# Substitutions in a minibinder against a clostridial helix-turn-helix protein

The target is a helix-turn-helix domain-containing protein from Clostridia.

Target sequence: MARKDECREFKSMDDLPLMLTPYDLRDFLGKGQRQTYELINRDDFPKVKDGPHIKIPKWLLIEYINDKVRKGEPL

Starting binder sequence: GPSSVELMQEMADLLTSKHPNLMREFRRLFMKERRRIVKETGEIIDYEQYYNIFVKVMKKIIKKLPKEDKKEFKKMLKKVKKQYEAEMAAANQ

The predicted pose of the binder on its target:
């Protein structure tokens, strides 16, 4: 309950956790589950295995987004 | 104290602030090395491989830094290594 309210307040890059879960990414992007997993499943998407879980390092996510914007490519 | 994840993020933030062109190069080289490992193993990288790539590529970036910044980044990287090693030792107990 409290965690749900906290996660939906991702208003800027500064609010992101240092290692995002797919749920954190979905909340940050404001996209549906399908769209989020399409992004995560890209070969060039910066994902890391942390035990049984997928994590996304914040600094790599930011640079991935910046690179896509710079190239005029869709996220 | 700060975790290895936090220390790596601090290095990335500082690099972005002081040398954004080198940050873009750092990301480019990191992802190139990641692709090589994924191609060789057929699997996404784990945290140990992520750490190893971070250190390897950051060493290359440090060589390109202005002299006055090299010492600071070397000290930060040393802290990352020390903290990572401590975390791995604790996890194996």
């Amino acid at each position: 309950m409290a965690r749900k309210d906290e996660c939906r307040e991702f208003k800027s890059m500064d609010d992101l956790p240092l290692m995002l879960t797919p749920y954190d990414l979905r909340d940050f992007l404001g996209k549906g589950q399908r769209q989020t997993y399409e992004l995560i499943n890209r070969d060039d998407f910066p994902k890391v295995k942390d035990g049984p879980h997928i994590k996304i390092p914040k600094w790599l996510l930011i640079e991935y987004i910046n690179d896509k914007v710079r190239k005029g490519e869709p996220l | 104290g700060p975790s290895s994840v936090e220390l790596m993020q601090e290095m990335a933030d500082l690099l972005t602030s002081k040398h954004p062109n080198l940050m873009r190069e750092f990301r480019r080289l990191f992802m190139k090395e990641r692709r090589r490992i994924v191609k060789e193993t057929g699997e996404i990288i784990d945290y140990e491989q992520y750490y190893n790539i971070f250190v390897k590529v950051m060493k290359k970036i440090i060589k390109k830094l202005p002299k006055e910044d090299k010492k600071e980044f070397k000290k930060m990287l040393k802290k990352v290594k020390k903290q990572y090693e401590a975390e791995m030792a604790a996890a194996n107990q």

All structures and outcomes described here come from computation, not from experimental measurement.

## Helix 1 and the binder loop

The first mutant changes binder glutamine 9 to methionine. In helix 1, Gln9 lies against target Leu18 and Lys58 and hydrogen-bonds to the backbone of target Trp59. Judged against the starting design, the mutant's predicted hold on the target is far looser. Methionine touches all these residues but lacks the amide, so the missing hydrogen bond probably explains the loss. The starting design remains the incumbent, the best design so far.

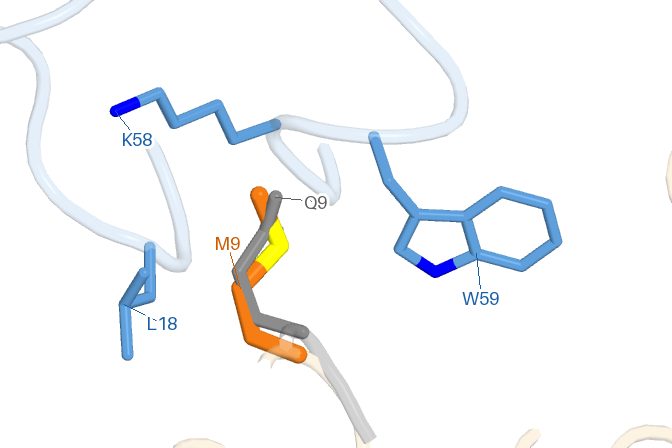
Glutamine 9 (gray) to methionine (orange), with target Leu18, Lys58 and Trp59 in blue. Here and below, any dashes link polar atoms that lie close in one sampled model; the description keeps to bonds found in a majority of the models.

The next mutant combines glutamate 6 to valine with aspartate 46 to tryptophan. Glu6, in helix 1, contacts target Leu18, while Asp46, in the loop, grazes target Val48 and Lys49. If both substitutions are made, the binder is expected to bind much worse, and neither is kept. Val6 still meets Leu18, and Trp46 rests on target Lys49 and Gly51. The added packing does not explain the loss, which cannot be assigned to either substitution.

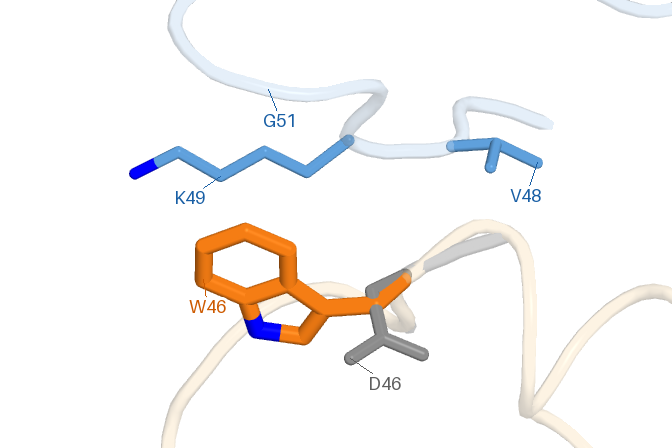
Aspartate 46 to tryptophan, with target Val48, Lys49 and Gly51.

## Around target Pro57 and Met19

Binder tyrosine 50 to arginine alters a helix 3 residue that sits against target Val48 and Pro57 and hydrogen-bonds to Trp59. Here the substitution sharply lowers predicted binding, and Tyr50 stays. The mutant cannot be placed reliably on the target, so its contacts are unknown. A flexible, charged side chain is plausibly a poor replacement for a ring on this largely nonpolar patch.

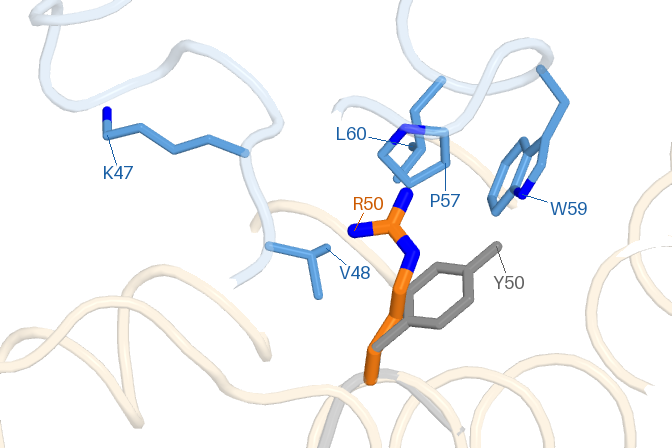
Tyrosine 50 to arginine, overlaid on the incumbent's pose, with target Lys47, Val48, Pro57, Trp59 and Leu60.

Methionine 31 to glutamate is paired with tyrosine 50 to glutamine. Met31, in binder helix 2, touches target Pro46, and Tyr50 spans target Val48, Pro57 and Trp59. Once these substitutions are made, the modelled interaction is undermined, and the incumbent stands. Glu31 only brushes target Asp44. Gln50 retains the packing but not the hydrogen bond to Trp59, and binder Tyr47 loses its backbone bond to target Lys49. Any of these losses could contribute.

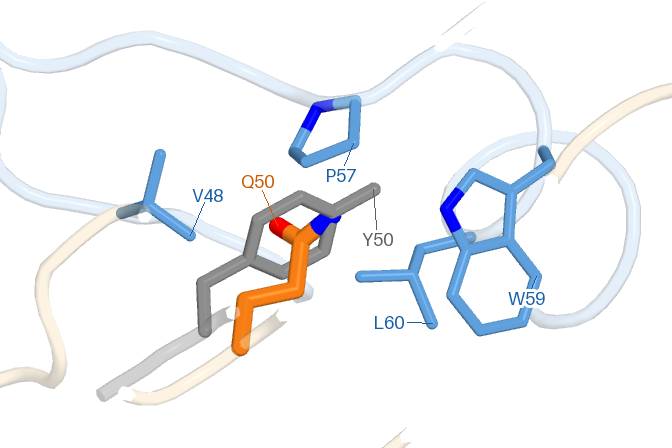
Tyrosine 50 to glutamine, with target Val48, Pro57, Trp59 and Leu60.

In helix 1, valine 5 to phenylalanine enlarges a side chain that nestles against target Leu18 and Met19. For this mutant, the interface is predicted to bind far worse, so Val5 is retained. No dependable binding arrangement emerges. The ring may be too large for the space that valine occupies.

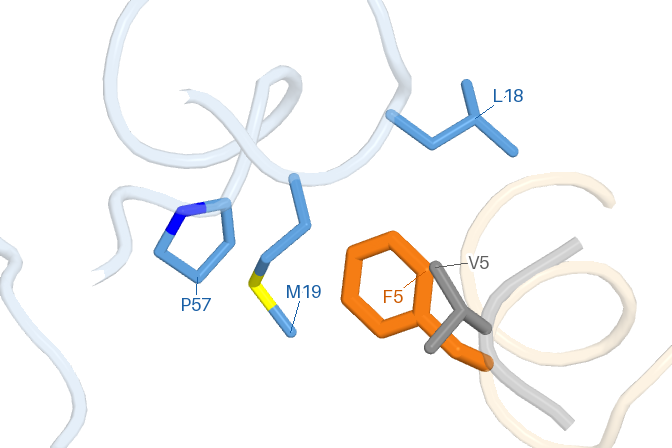
Valine 5 to phenylalanine, with target Leu18, Met19 and Pro57.

## Target Trp59 and the nearby strand

Phenylalanine 26 to leucine changes a helix 2 residue in contact with target Trp59. Judged against the incumbent, the mutant's computed hold is firmer, and it becomes the new incumbent. Leu26 still touches Trp59, and binder Gln9 now also packs against that residue. The smaller hydrophobic side chain may let the tryptophan settle more closely between helices 1 and 2.

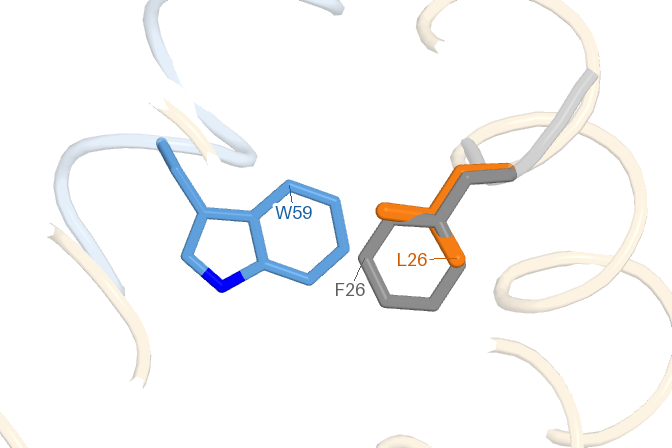
Phenylalanine 26 to leucine, with target Trp59.

The following mutant carries alanine 12 to serine, in helix 1, and leucine 26 back to phenylalanine. Both outgoing residues touch target Trp59. If this pair is introduced, the binder is predicted to bind much worse, so Ala12 and Leu26 remain. Phe26 meets Trp59, but Ser12 makes no stable contact, and binder Gln9 loses its hydrogen bond and its packing against target Lys58 and Trp59. The reversion presumably gives up the earlier gain, and a polar hydroxyl beside the tryptophan may add to the cost.

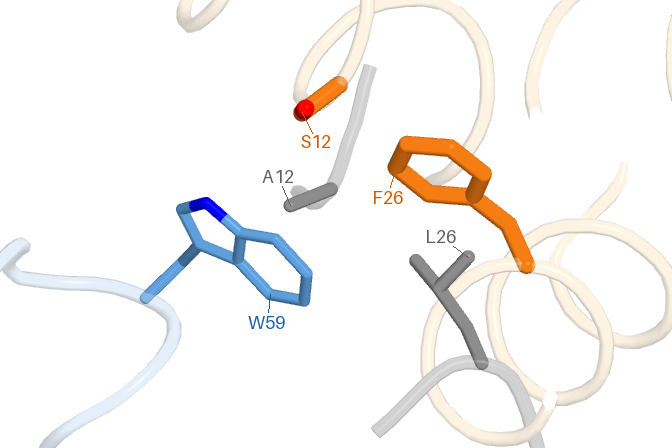
Leucine 26 to phenylalanine and alanine 12 to serine, with target Trp59.

Methionine 23 to tyrosine comes together with tyrosine 50 to isoleucine. Met23, in helix 2, lies along target Trp59 and Glu63, while Tyr50 contacts target Val48 and Pro57 and bonds to Trp59. Here the pair greatly lowers predicted binding and is discarded. The complex is too uncertain to yield contacts. Crowding at position 23 and removal of the ring and hydroxyl at position 50 are both possible causes.

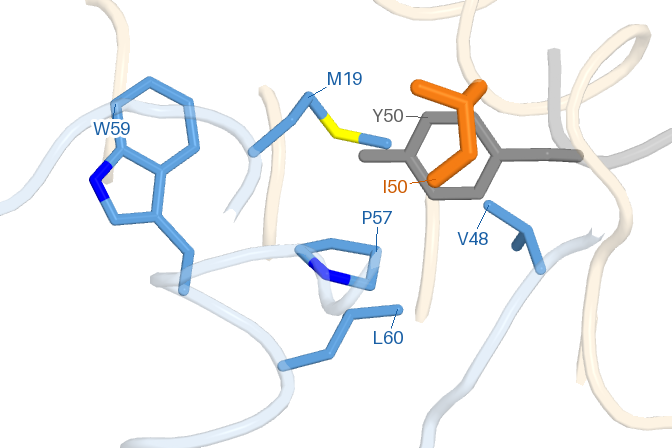
Tyrosine 50 to isoleucine, with target Met19, Val48, Pro57, Trp59 and Leu60.

Aspartate 46 to tyrosine affects the binder loop residue that lightly touches target Val48 and Lys49. Once it is made, the computed interaction is severely undermined, and Asp46 is kept. Tyr46 packs against Lys49, so the contacts offer no clear cause. Both mutants with an aromatic residue here fare badly, which suggests that a small or acidic side chain better suits the neighborhood of this lysine.

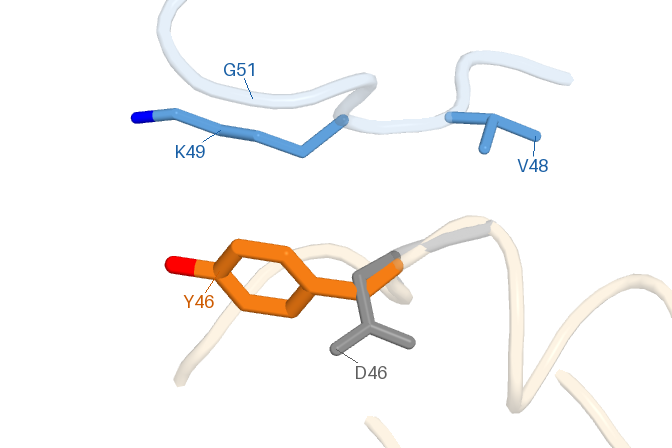
Aspartate 46 to tyrosine, with target Val48, Lys49 and Gly51.

In helix 3, phenylalanine 54 to leucine replaces a ring that rests on target Trp59. For this mutant, the modelled interface binds worse, and the incumbent is unchanged. Leu54 still reaches Trp59 but may cover it less fully. The exchange favored at position 26 thus does not transfer to another neighbor of the same tryptophan.

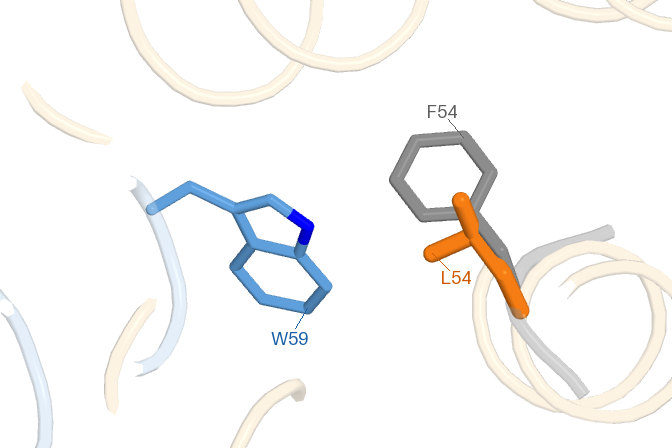
Phenylalanine 54 to leucine, with target Trp59.

## Hydrogen bonds to the target backbone

Glutamate 6 to glutamine is combined with arginine 34 to glutamine. Glu6 touches target Leu18. Arg34, in helix 2, hydrogen-bonds to the backbone of target Asp43 and Phe45, close to the positive charge of target Lys47. Judged against the incumbent, this mutant has a firmer predicted hold, and both substitutions are carried forward with Leu26.

Gln6 keeps the Leu18 contact, and Gln34 bonds to the backbone of Phe45 and Lys47. Binder Met31 gains contact with target Phe45, and binder Ile44 with target Val48, while binder Arg27 shifts its packing from target Asp67 to Tyr64. A neutral amide at position 34 plausibly relieves charge repulsion while still bonding to the backbone, although neither substitution is tested alone.

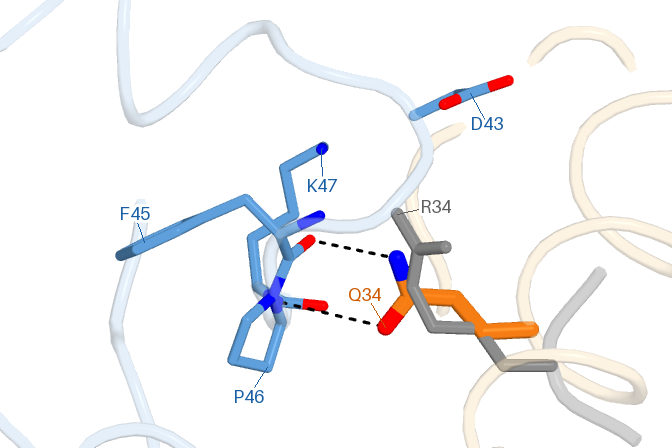
Arginine 34 to glutamine, with target Asp43, Phe45, Pro46 and Lys47.

Another mutant joins glutamine 9 to lysine with tyrosine 50 to isoleucine. Both outgoing residues hydrogen-bond to target Trp59, with Gln9 also packing against Leu18, Lys58 and Trp59, and Tyr50 against Val48 and Pro57. If these substitutions are made, binding is expected to be far worse, and they are not adopted. The binder finds no reliable position on the target. Loss of the bonds to Trp59 would fit the earlier mutants at both sites, but the two effects cannot be separated.

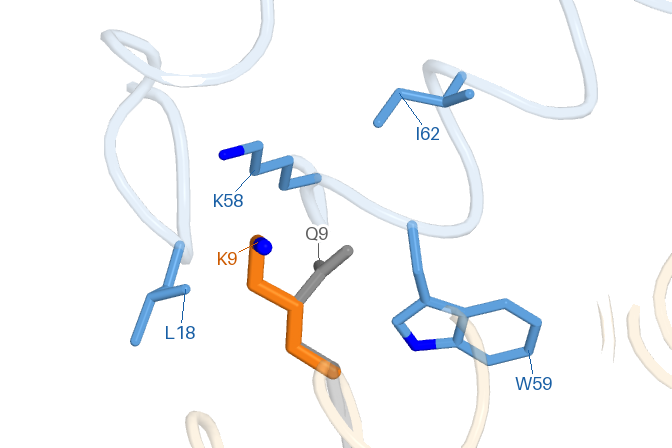
Glutamine 9 to lysine, superimposed on the incumbent's pose, with target Leu18, Lys58, Trp59 and Ile62.

## The flanks of the interface

Arginine 27 to valine accompanies isoleucine 44 to valine. Arg27, in helix 2, lies against target Glu63 and Tyr64 and forms a salt bridge with Asp67. Ile44, in the loop, contacts target Lys47, Val48, Lys49 and Ile54. Here the pair keeps predicted binding about steady, and the incumbent stays. Val27 touches target Trp59, Leu60 and Glu63, Val44 keeps the same partners, and binder Met23 loses contact with Glu63. New nonpolar packing may offset the missing salt bridge, or the bridge may contribute little.

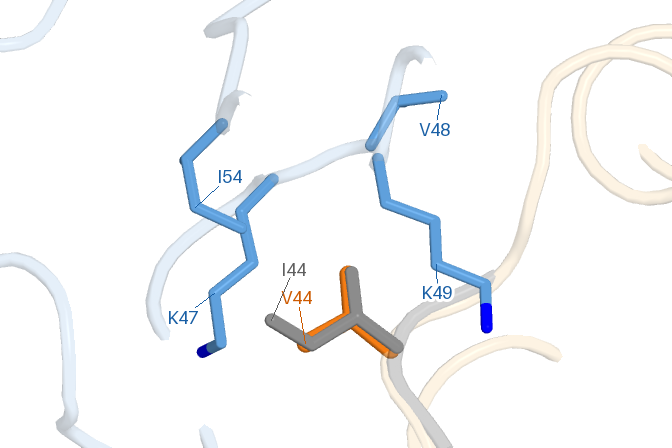
Isoleucine 44 to valine in the double mutant, with target Lys47, Val48, Lys49 and Ile54.

Valine 5 to isoleucine lengthens the binder side chain facing target Leu18 and Met19. Once it is made, the modelled interaction is preserved much as in the incumbent, which keeps Val5. Ile5 touches the same residues. Taken with the phenylalanine mutant, this suggests room for an extra carbon but not for an aromatic ring.

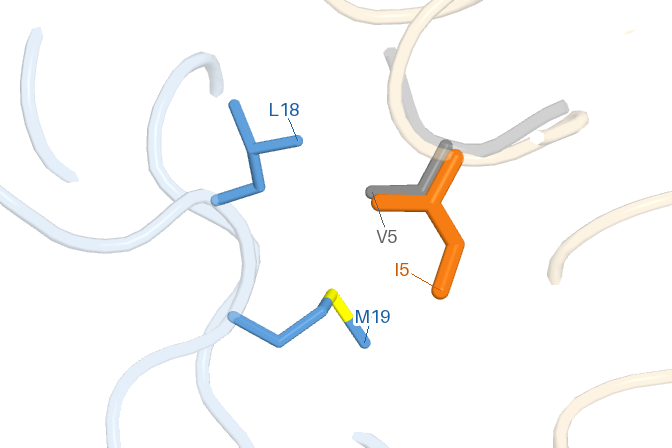
Valine 5 to isoleucine, with target Leu18 and Met19.

Isoleucine 44 to valine, now alone, shortens the loop residue lying across target Lys47, Val48, Lys49 and Ile54. For this mutant, the interface is predicted to bind about as before, and Ile44 remains. Valine holds all these contacts, while binder Arg27 gains packing with target Asp67 and binder Asp46 with target Lys49. The extra carbon of isoleucine appears dispensable.

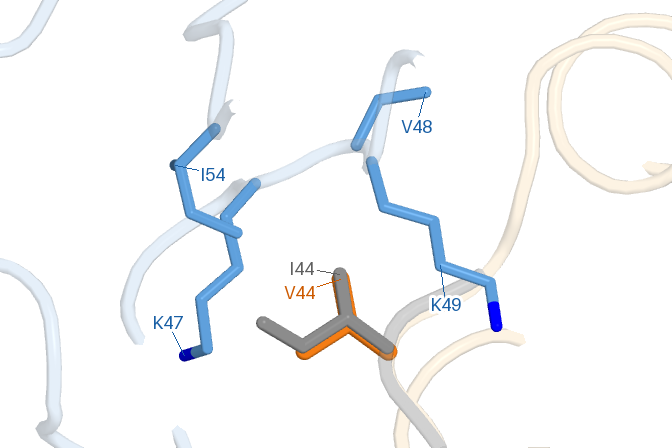
Isoleucine 44 to valine alone, with target Lys47, Val48, Lys49 and Ile54.

Arginine 27 to leucine replaces the binder side chain that touches target Glu63 and Tyr64 and pairs with Asp67. Judged against the incumbent, the computed hold is neither appreciably firmer nor looser, so Arg27 is retained. Leu27 contacts only Glu63. Since no new contact compensates, the salt bridge probably adds little, as is common for ion pairs exposed to water.

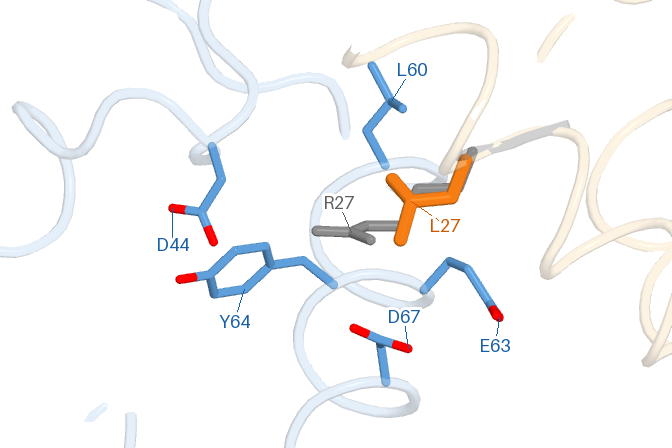
Arginine 27 to leucine, with target Asp44, Leu60, Glu63, Tyr64 and Asp67.

## The interface as a whole

The best design carries glutamate 6 to glutamine, phenylalanine 26 to leucine and arginine 34 to glutamine. It is predicted to bind far better than the starting design, and its interface is modelled with confidence.

Final binder sequence: GPSSVQLMQEMADLLTSKHPNLMRELRRLFMKEQRRIVKETGEIIDYEQYYNIFVKVMKKIIKKLPKEDKKEFKKMLKKVKKQYEAEMAAANQ

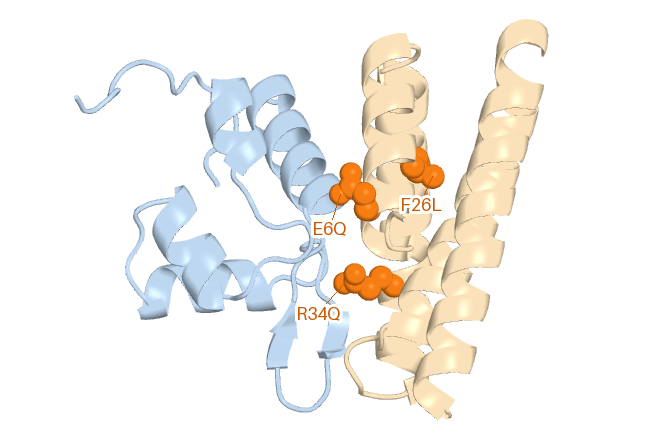
The final complex, with the target pale blue, the binder pale orange and the substituted Gln6, Leu26 and Gln34 side chains as orange spheres.

The predictions favor a binder that surrounds target Trp59 with nonpolar side chains, here Ala12, Met23, Leu26, Phe30 and Phe54, although Phe30 is never varied. Shape matters, with leucine preferred at position 26 and phenylalanine at 54. Binder Gln9 and Tyr50 combine packing with hydrogen bonds to Trp59, and every mutant that replaces either has weaker predicted binding.

Away from this center, the predictions favor valine or isoleucine at binder positions 5 and 44, and neutral glutamines at 6 and 34, supported only as a pair. Position 27 accepts arginine, valine or leucine. They argue against aromatic residues at positions 5 and 46, against giving up the hydrogen bonds to target Trp59 and, more tentatively, against a polar residue at 12 or a positive charge beside target Lys47.